Nanobody substitutions against a DUF5615 domain-containing protein

The target is a DUF5615 domain-containing protein from a marine sediment metagenome.

Target sequence: MKLYRIFTENVNYQNITERLDIHFPNGYTIINANGARQGQREKSLIIEIVINSPVAFYKPVEQFVYWLKKFNEQDAVLLEVIECESRLL

Starting nanobody, numbered sequentially along the chain: QVQLVESGGGLVQAGGSLRLSCAASGSTSSIKLMGWYRQAPGKERELVAAIFTGDGFSYYADSVKGRFTISRDNAKNTVYLQMNSLKPEDTAVYYCAAARDFESPPYWGQGTQVTVSS

Modelled complex:
């Protein structure tokens, strides 16, 4: 299974969570963070989603990131994919 | 339960156009995603295009960008795939799909054959 980490600007928080709630009902985690790039600090979000089975639609997290990039008017959004084992106990 | 009925497939010459339709009926209020997949002989089923039912945001596979357009008629719960500049590589059975979310199994139509001759 895979852990997806989405690094994005902390803007449009409510719109982001509304879409996540609709499409990732199994859950996600958002971490408020402070990023730094070329000497400038920015408020950011780290969105973590674990996908543990074949999903109905092709590349669900990548489709979400495509939307997010357009909605936030960002040139790029960083996506990290980490192989993992996760269990709910 | 959701039923999906596809139409519009057929035989067409390379460079031609087809328009596929998919009418959804039944318990459709929970459907937040609709889309089209295709499967060529000996290949895995692949996503062609998808549309979010709430705001109409659309996603396309790289192989069809600029040639195919997905659209939706909210009043009729119908999704369309306009396929232009068709290539022999587009030959496949096209399946309509509808889902509650990215993590739920979709409802599938029975498929419609699209054949593009050179």
């Amino acid at each position: 299974m895979k852990l997806y980490r989405i690094f994005t600007e902390n803007v449009n928080y409510q719109n982001i969570t509304e879409r996540l709630d609709i499409h990732f009902p199994n859950g996600y985690t958002i971490i408020n963070a402070n990023g730094a790039r070329q000497g400038q600090r920015e408020k950011s979000l780290i969105i973590e989603i674990v996908i543990n089975s074949p999903v109905a639609f092709y590349k669900p997290v990548e489709q979400f990131v495509y939307w997010l990039k357009k909605f936030n008017e960002q040139d790029a959004v960083l996506l990290e994919v980490i192989e993992c084992e996760s269990r709910l106990l | 339960q959701v039923q999906l009925v596809e139409s519009g497939g057929g035989l067409v010459q390379a460079g031609g156009s087809l328009r596929l339709s998919c009418a959804a009926s039944g318990s459709t209020s929970s459907i937040k995603l609709m889309g089209w997949y295709r499967q060529a002989p000996g290949k895995e089923r692949e996503l062609v295009a998808a549309i979010f039912t709430g705001d109409g945001f659309s996603y396309y596979a790289d192989s069809v960008k600029g040639r195919f357009t997905i659209s939706r008629d909210n009043a009729k719960n119908t999704v369309y795939l306009q396929m232009n500049s068709l290539k022999p590589e587009d030959t496949a059975v096209y399946y309509c799909a509808a889902a509650r979310d990215f993590e739920s199994p979709p409802y599938w139509g029975q498929g419609t054959q699209v054949t593009v001759s050179s």

All structures and substitution effects described here are computed predictions, not measurements.

A97L/F102M/S104V against the target is predicted to be strongly unfavorable. In the starting CDR3, Ala97 rests against target Phe57 and Ser104 grazes target Ala56. Binder Phe102 sits among target His23, Phe24, Phe57, Pro60 and Gln63, with a main-chain hydrogen bond to His23. The variant cannot be placed reliably on the target, and the three substitutions cannot be judged separately. The starting nanobody remains the working design.

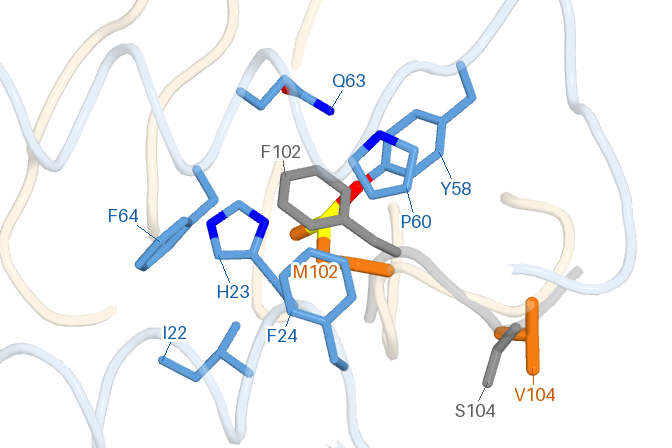
F102M and S104V near target His23, Phe24 and Pro60, with old side chains gray, new ones orange and target residues blue. Dashes in these pictures mark polar contacts in a single prediction; a bond that most other predictions lack is treated as absent in the text.

For binding to the target, F57L/F102L/S104A is predicted to be highly detrimental. The binder's own Phe57, in CDR2, lies against target Tyr66, Trp67 and Lys70. This design removes that ring along with the ring of binder Phe102 and the hydroxyl of binder Ser104. Reduced packing at two sites may be why no dependable binding arrangement emerges.

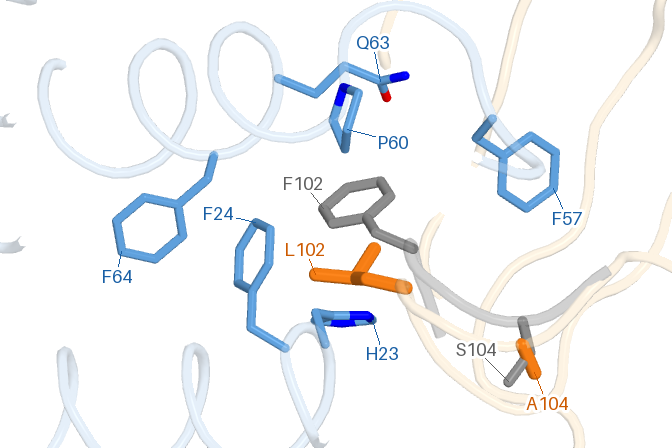
F102L and S104A, overlaid on the working design's pose, near target His23, Phe24 and Phe57.

All told, the F102L variant is predicted to bind the target much more weakly. Leucine keeps this CDR3 position hydrophobic, yet the change alone leaves the complex uncertain. With the starting residues around it, the smaller side chain may fail to reproduce the ring's fit against target His23, Phe24 and Pro60.

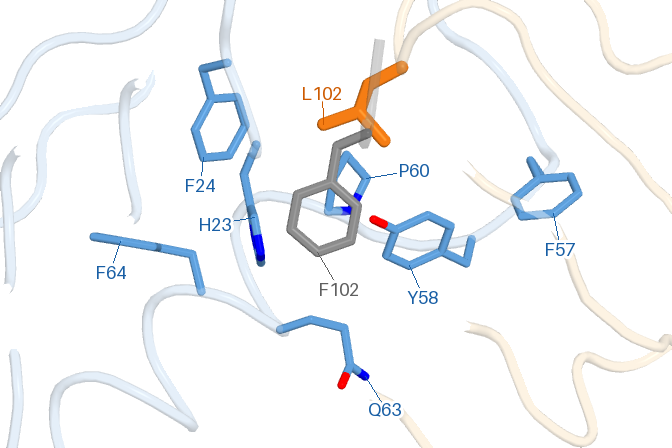
F102L among target His23, Phe24, Pro60 and Gln63.

P105E against the target is unfavorable in the prediction. Pro105 in CDR3 only brushes target Ala56, and the glutamate finds no consistent partner. The binder shifts, bringing its Asp55 to target Ile22 and His23 while its Lys32 and Leu33 lose those respective contacts. Binder Tyr37 also loses its hydrogen bond to the backbone of target Tyr58. Proline may therefore matter more for loop shape than for direct contact.

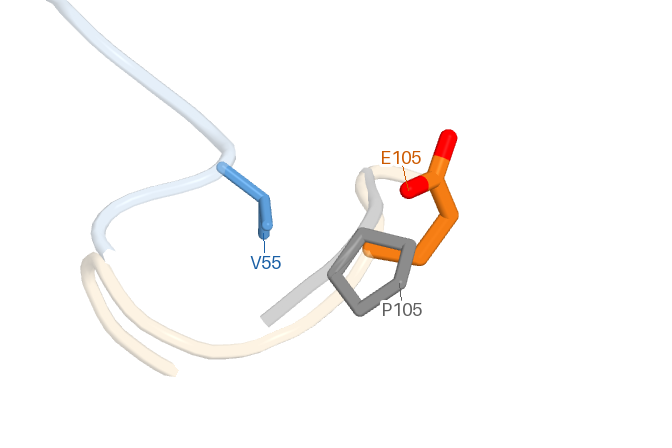
P105E near target Val55, with the earlier binder overlaid on the variant's pose.

For predicted binding, F52S/A97I/P106V is severely detrimental. Serine removes the CDR2 ring that lies against target Arg19 and His23. The two CDR3 substitutions put branched side chains where Ala97 meets target Phe57 and Pro106 meets target Ala56. No trustworthy pose results, so the cause remains unassigned.

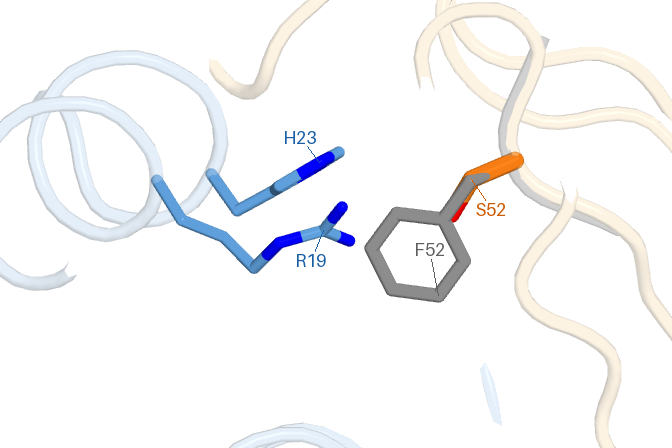
F52S, overlaid on the working design's pose, beside target Arg19 and His23.

Overall, the A50F/Y59L/F102D variant is expected to bind far more weakly. In CDR2, Ala50 just reaches target Gln63, and Tyr59 leans on target Gln63 and Tyr66. The design enlarges the first, removes the ring of the second and puts a charge into the largely nonpolar site of binder Phe102. Burying a carboxylate is generally costly, but the variant has no reliable structure to confirm that explanation.

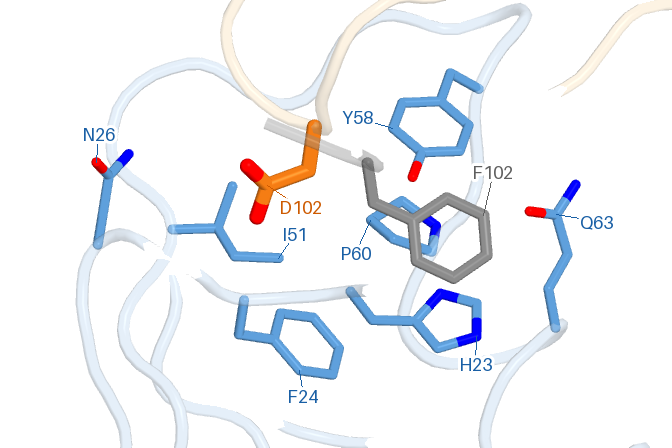
F102D near target His23, Phe24, Ile51 and Pro60.

D55R/Y59R/E103T against the target is computed to be very unfavorable. Binder Asp55 forms a salt bridge with target Arg19, so arginine there would pair like charges. Binder Tyr59 loses its ring, and threonine shortens binder Glu103, which runs along target Phe24, Pro25 and Asn26 and hydrogen-bonds to the Asn26 backbone. Any of these could contribute, and the binder's placement is unresolved.

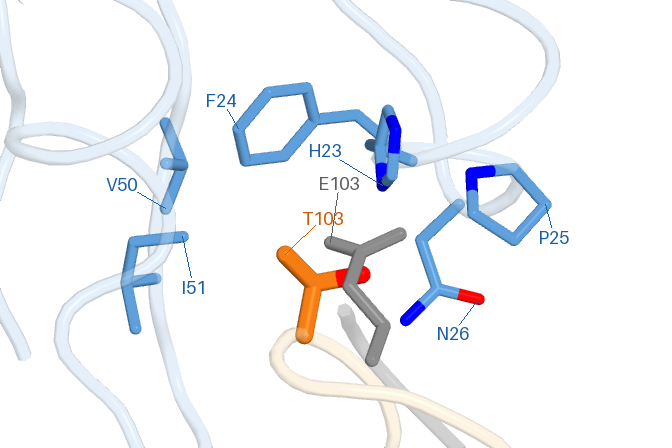
E103T beside target Phe24, Pro25 and Asn26.

For binding to the target, F57Y is predicted to be sharply detrimental. It adds only a hydroxyl to the CDR2 ring that meets target Tyr66, Trp67 and Lys70, yet no convincing complex is found. The site may lack room or a hydrogen-bond partner for a polar ring tip.

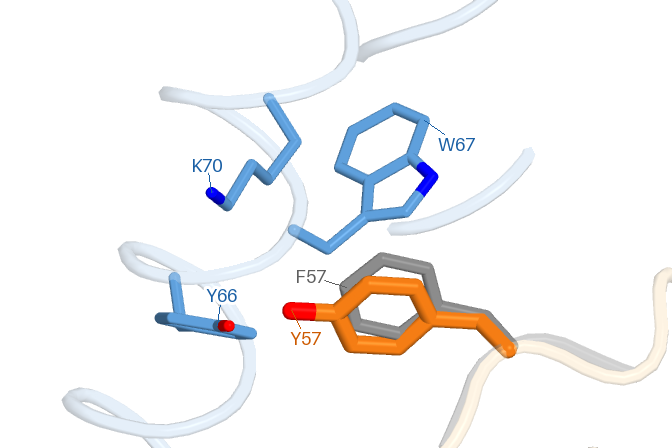
Binder F57Y, overlaid on the working design's pose, beside target Tyr66, Trp67 and Lys70.

The P105G variant is expected to bind the target far more weakly. Binder Pro105 has little contact to lose at target Ala56, but with glycine the whole pose becomes uncertain. As with glutamate, the likely cost is the loss of proline's restraint on CDR3, and glycine is the more flexible replacement.

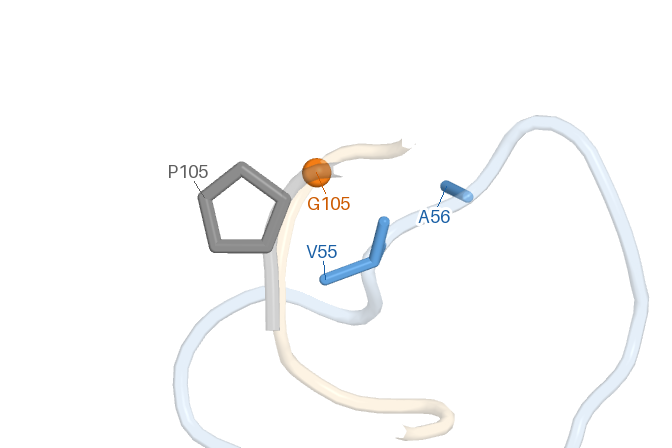
P105G near target Val55 and Ala56.

K32N/L33I/F52Y against the target is predicted to be favorable. In CDR1, Asn32 keeps the contact with target Ile22, while Ile33 keeps target His23 and gives up target Phe57. In CDR2, Tyr52 stays on target His23, leaves Arg19 and gains a hydrogen bond to Gln63, a natural partner for its hydroxyl. Target Tyr58 trades contacts with binder Tyr37 and Leu47 for ones with binder Ala99, Phe102 and Ser104. No single substitution can take the credit, and all three enter the working design.

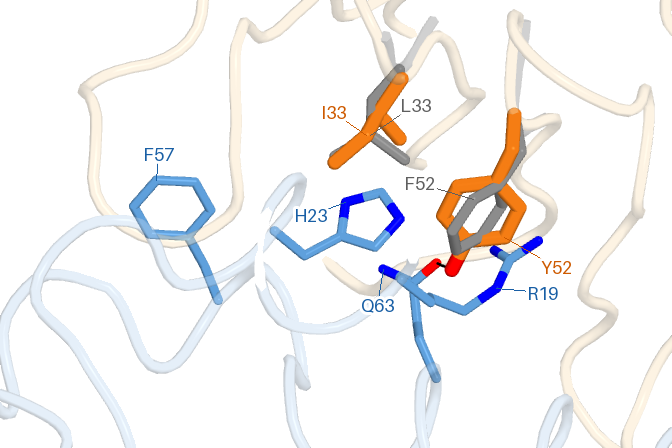
F52Y and L33I with target Arg19, His23, Phe57 and Gln63.

For modelled binding, D101Y is strongly detrimental. This CDR3 tyrosine touches target His23 and Pro25, as the aspartate does. Elsewhere, binder Tyr52 loses its hydrogen bond to target Gln63, and target Tyr58 exchanges binder Ala99 and Phe102 for Tyr37. The bulkier residue may disturb the loop, though these contacts do not explain so large a loss.

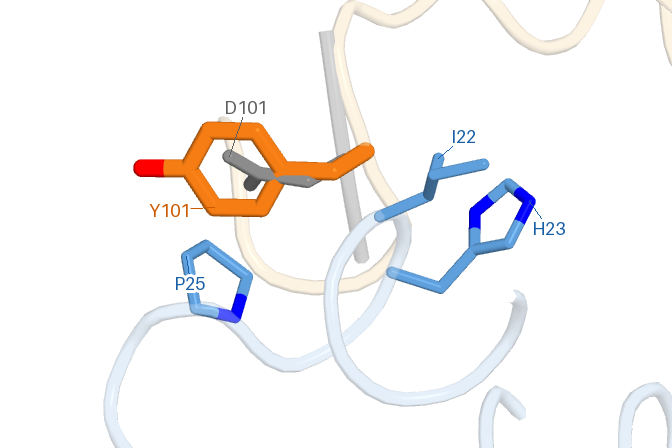
D101Y beside target Ile22, His23 and Pro25.

Taken together, Y59H/D101E/F102W gives much weaker predicted binding. It puts a smaller, more polar ring by target Gln63 and Tyr66, lengthens the acid by target His23 and Pro25, and enlarges the ring by target Phe24 and Pro60. Crowding around CDR3 is plausible, but there is no dependable pose to inspect.

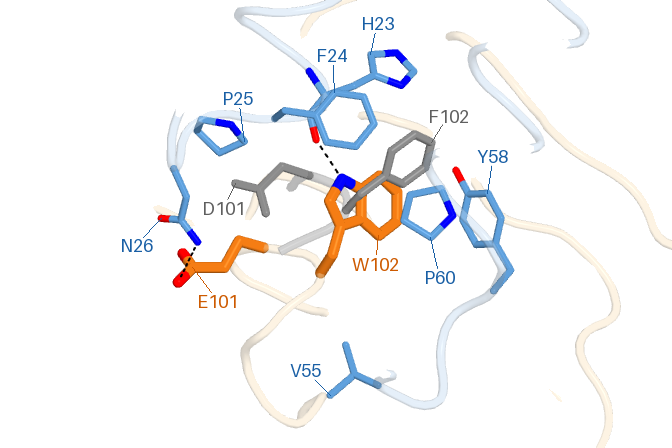
F102W and D101E near target His23, Phe24, Pro25 and Pro60.

F102L against the target, now alongside K32N/L33I/F52Y, is predicted to be favorable. Binder Leu102 retains the packing against target His23, Phe24, Pro60 and Gln63 and a hydrogen bond to His23. It gives up target Tyr58 and adds a main-chain hydrogen bond with target Phe57, which binder Ile33 and Leu47 now also touch. The Tyr52 bond to target Gln63 disappears, so it seems dispensable here. The same substitution is very damaging in the starting nanobody, which suggests that the CDR1 and CDR2 changes allow a seating that suits leucine. F102L joins the working design.

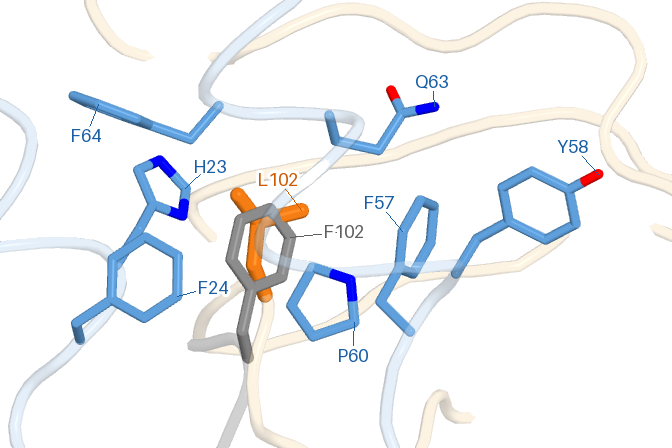
F102L with target His23, Phe24, Phe57, Tyr58 and Pro60.

For binding to the target, Y52N is predicted to be detrimental. In the working design, Tyr52 lies against target Arg19 and His23. Asparagine hydrogen-bonds to both instead, and the bond from binder Tyr37 moves from the backbone of target Phe57 to that of Tyr58. The new polar contacts apparently do not repay the loss of the ring's broad surface.

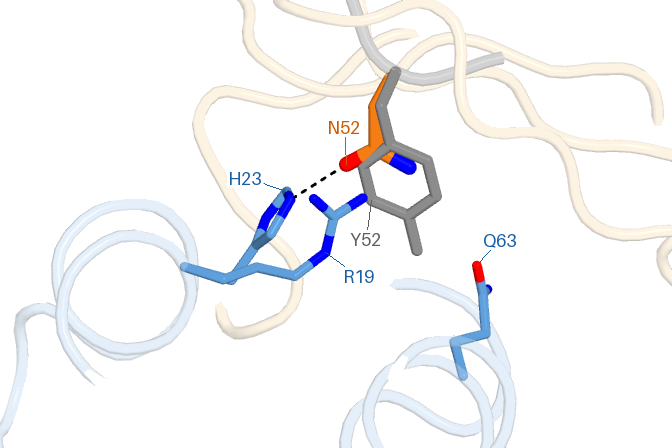
Y52N beside target Arg19, His23 and Gln63.

All told, the Y52H variant is computed to bind far more weakly. Histidine hydrogen-bonds to target Arg19 but lacks tyrosine's packing against Arg19 and His23. Target Phe57 also loses its backbone bonds to binder Tyr37 and Ser104 and its contact with binder Ala50. The smaller, more polar ring seems to unsettle the interface beyond its own site.

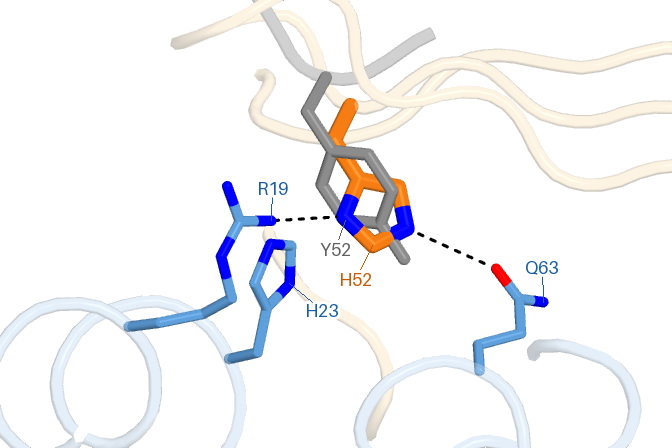
Y52H with target Arg19, His23 and Gln63.

Y52R against the target is predicted to be highly unfavorable. A flexible, positively charged side chain replaces the ring next to target Arg19 and His23, and the binder has no well-defined placement. Repulsion from Arg19 may compound the loss of packing seen with asparagine and histidine.

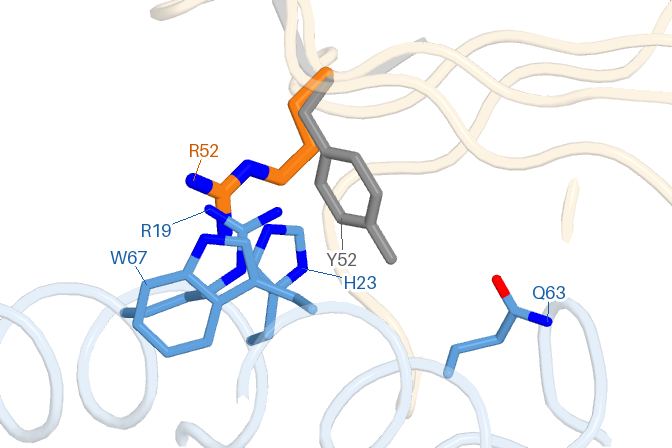
Y52R, overlaid on the working design's pose, near target Arg19, His23 and Trp67.

For predicted binding, L102I is severely detrimental. Isoleucine keeps target Phe24 and Pro60 and reaches Ile51, but loses His23 and Gln63, and its main-chain bond goes to target Val55 instead of Phe57. The binder shifts, separating its Asn32 from target Ile22 and its Tyr52 from target Arg19. Leucine and isoleucine are the same size, so branching next to the backbone is the likely problem.

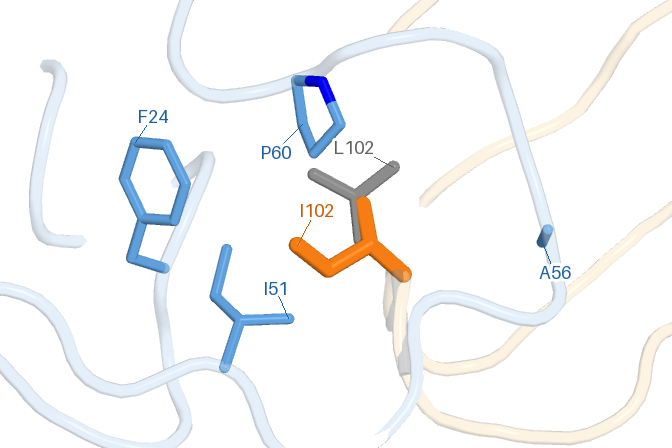
L102I near target Phe24, Ile51 and Pro60, with the earlier binder overlaid on the variant's pose.

On balance, the P106Y variant is expected to bind the target more weakly. Pro106 in CDR3 rests on target Phe57, whereas tyrosine meets target Tyr58. Target Phe57 gains binder Arg45 but loses binder Ile33, Leu47 and the hydrogen bond from Tyr37. The compact proline probably helps keep those residues gathered around it, and it stays.

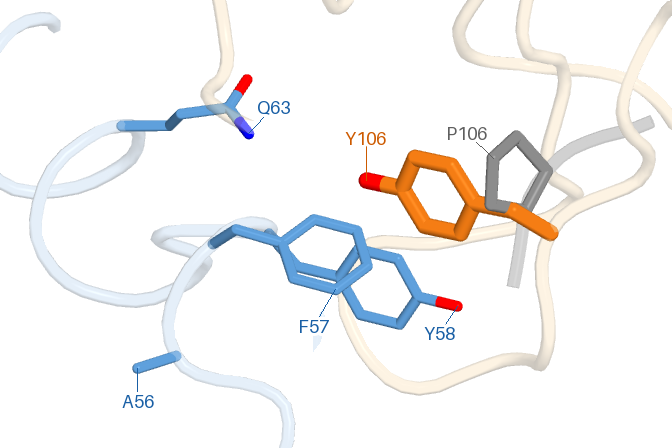
P106Y near target Ala56, Phe57 and Tyr58.

The best design overall is K32N/L33I/F52Y/F102L. Its interface is modelled with confidence, and its predicted binding is far better than that of the starting nanobody.

Final sequence: QVQLVESGGGLVQAGGSLRLSCAASGSTSSINIMGWYRQAPGKERELVAAIYTGDGFSYYADSVKGRFTISRDNAKNTVYLQMNSLKPEDTAVYYCAAARDLESPPYWGQGTQVTVSS

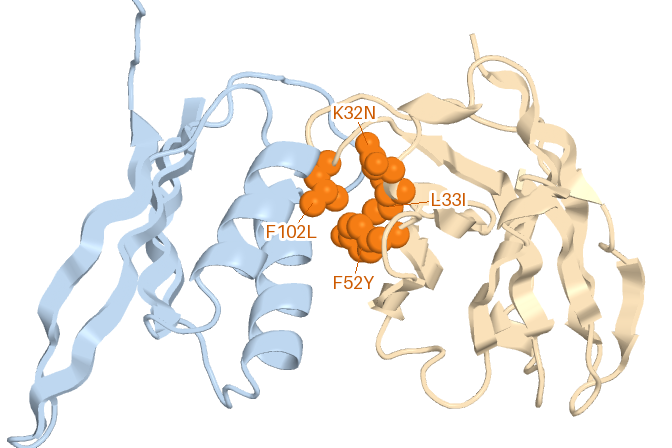
The whole final complex, with the target pale blue, the binder pale orange and the side chains that differ from the start as orange spheres.

The predictions favor a binder that surrounds target Phe57 and seats a hydrophobic side chain among target His23, Phe24, Pro60 and Gln63. Binder Ile33, Tyr37, Leu47, Ala50, Ala99 and Pro106 enclose that phenylalanine, while binder Tyr37, Leu102 and Ser104 hydrogen-bond to its backbone. Binder position 102 fills the hydrophobic site. Leucine is preferred there in the company of Asn32, Ile33 and Tyr52, and phenylalanine in the starting background, so the four substitutions are best kept together.

In CDR2, the predictions favor tyrosine at 52 against target Arg19 and His23, and phenylalanine at 57 against target Tyr66, Trp67 and Lys70. In CDR3, they favor Asp101 and the prolines at 105 and 106. The best design also keeps Tyr59, Glu103 and the Asp55 salt bridge to target Arg19, though none of these is tested alone. The binder changes to avoid, on these predictions, are small polar or positive residues at 52, a hydroxyl on the ring at 57, tyrosine's bulk at 101 or 106, isoleucine's branching at 102 and a looser backbone at 105.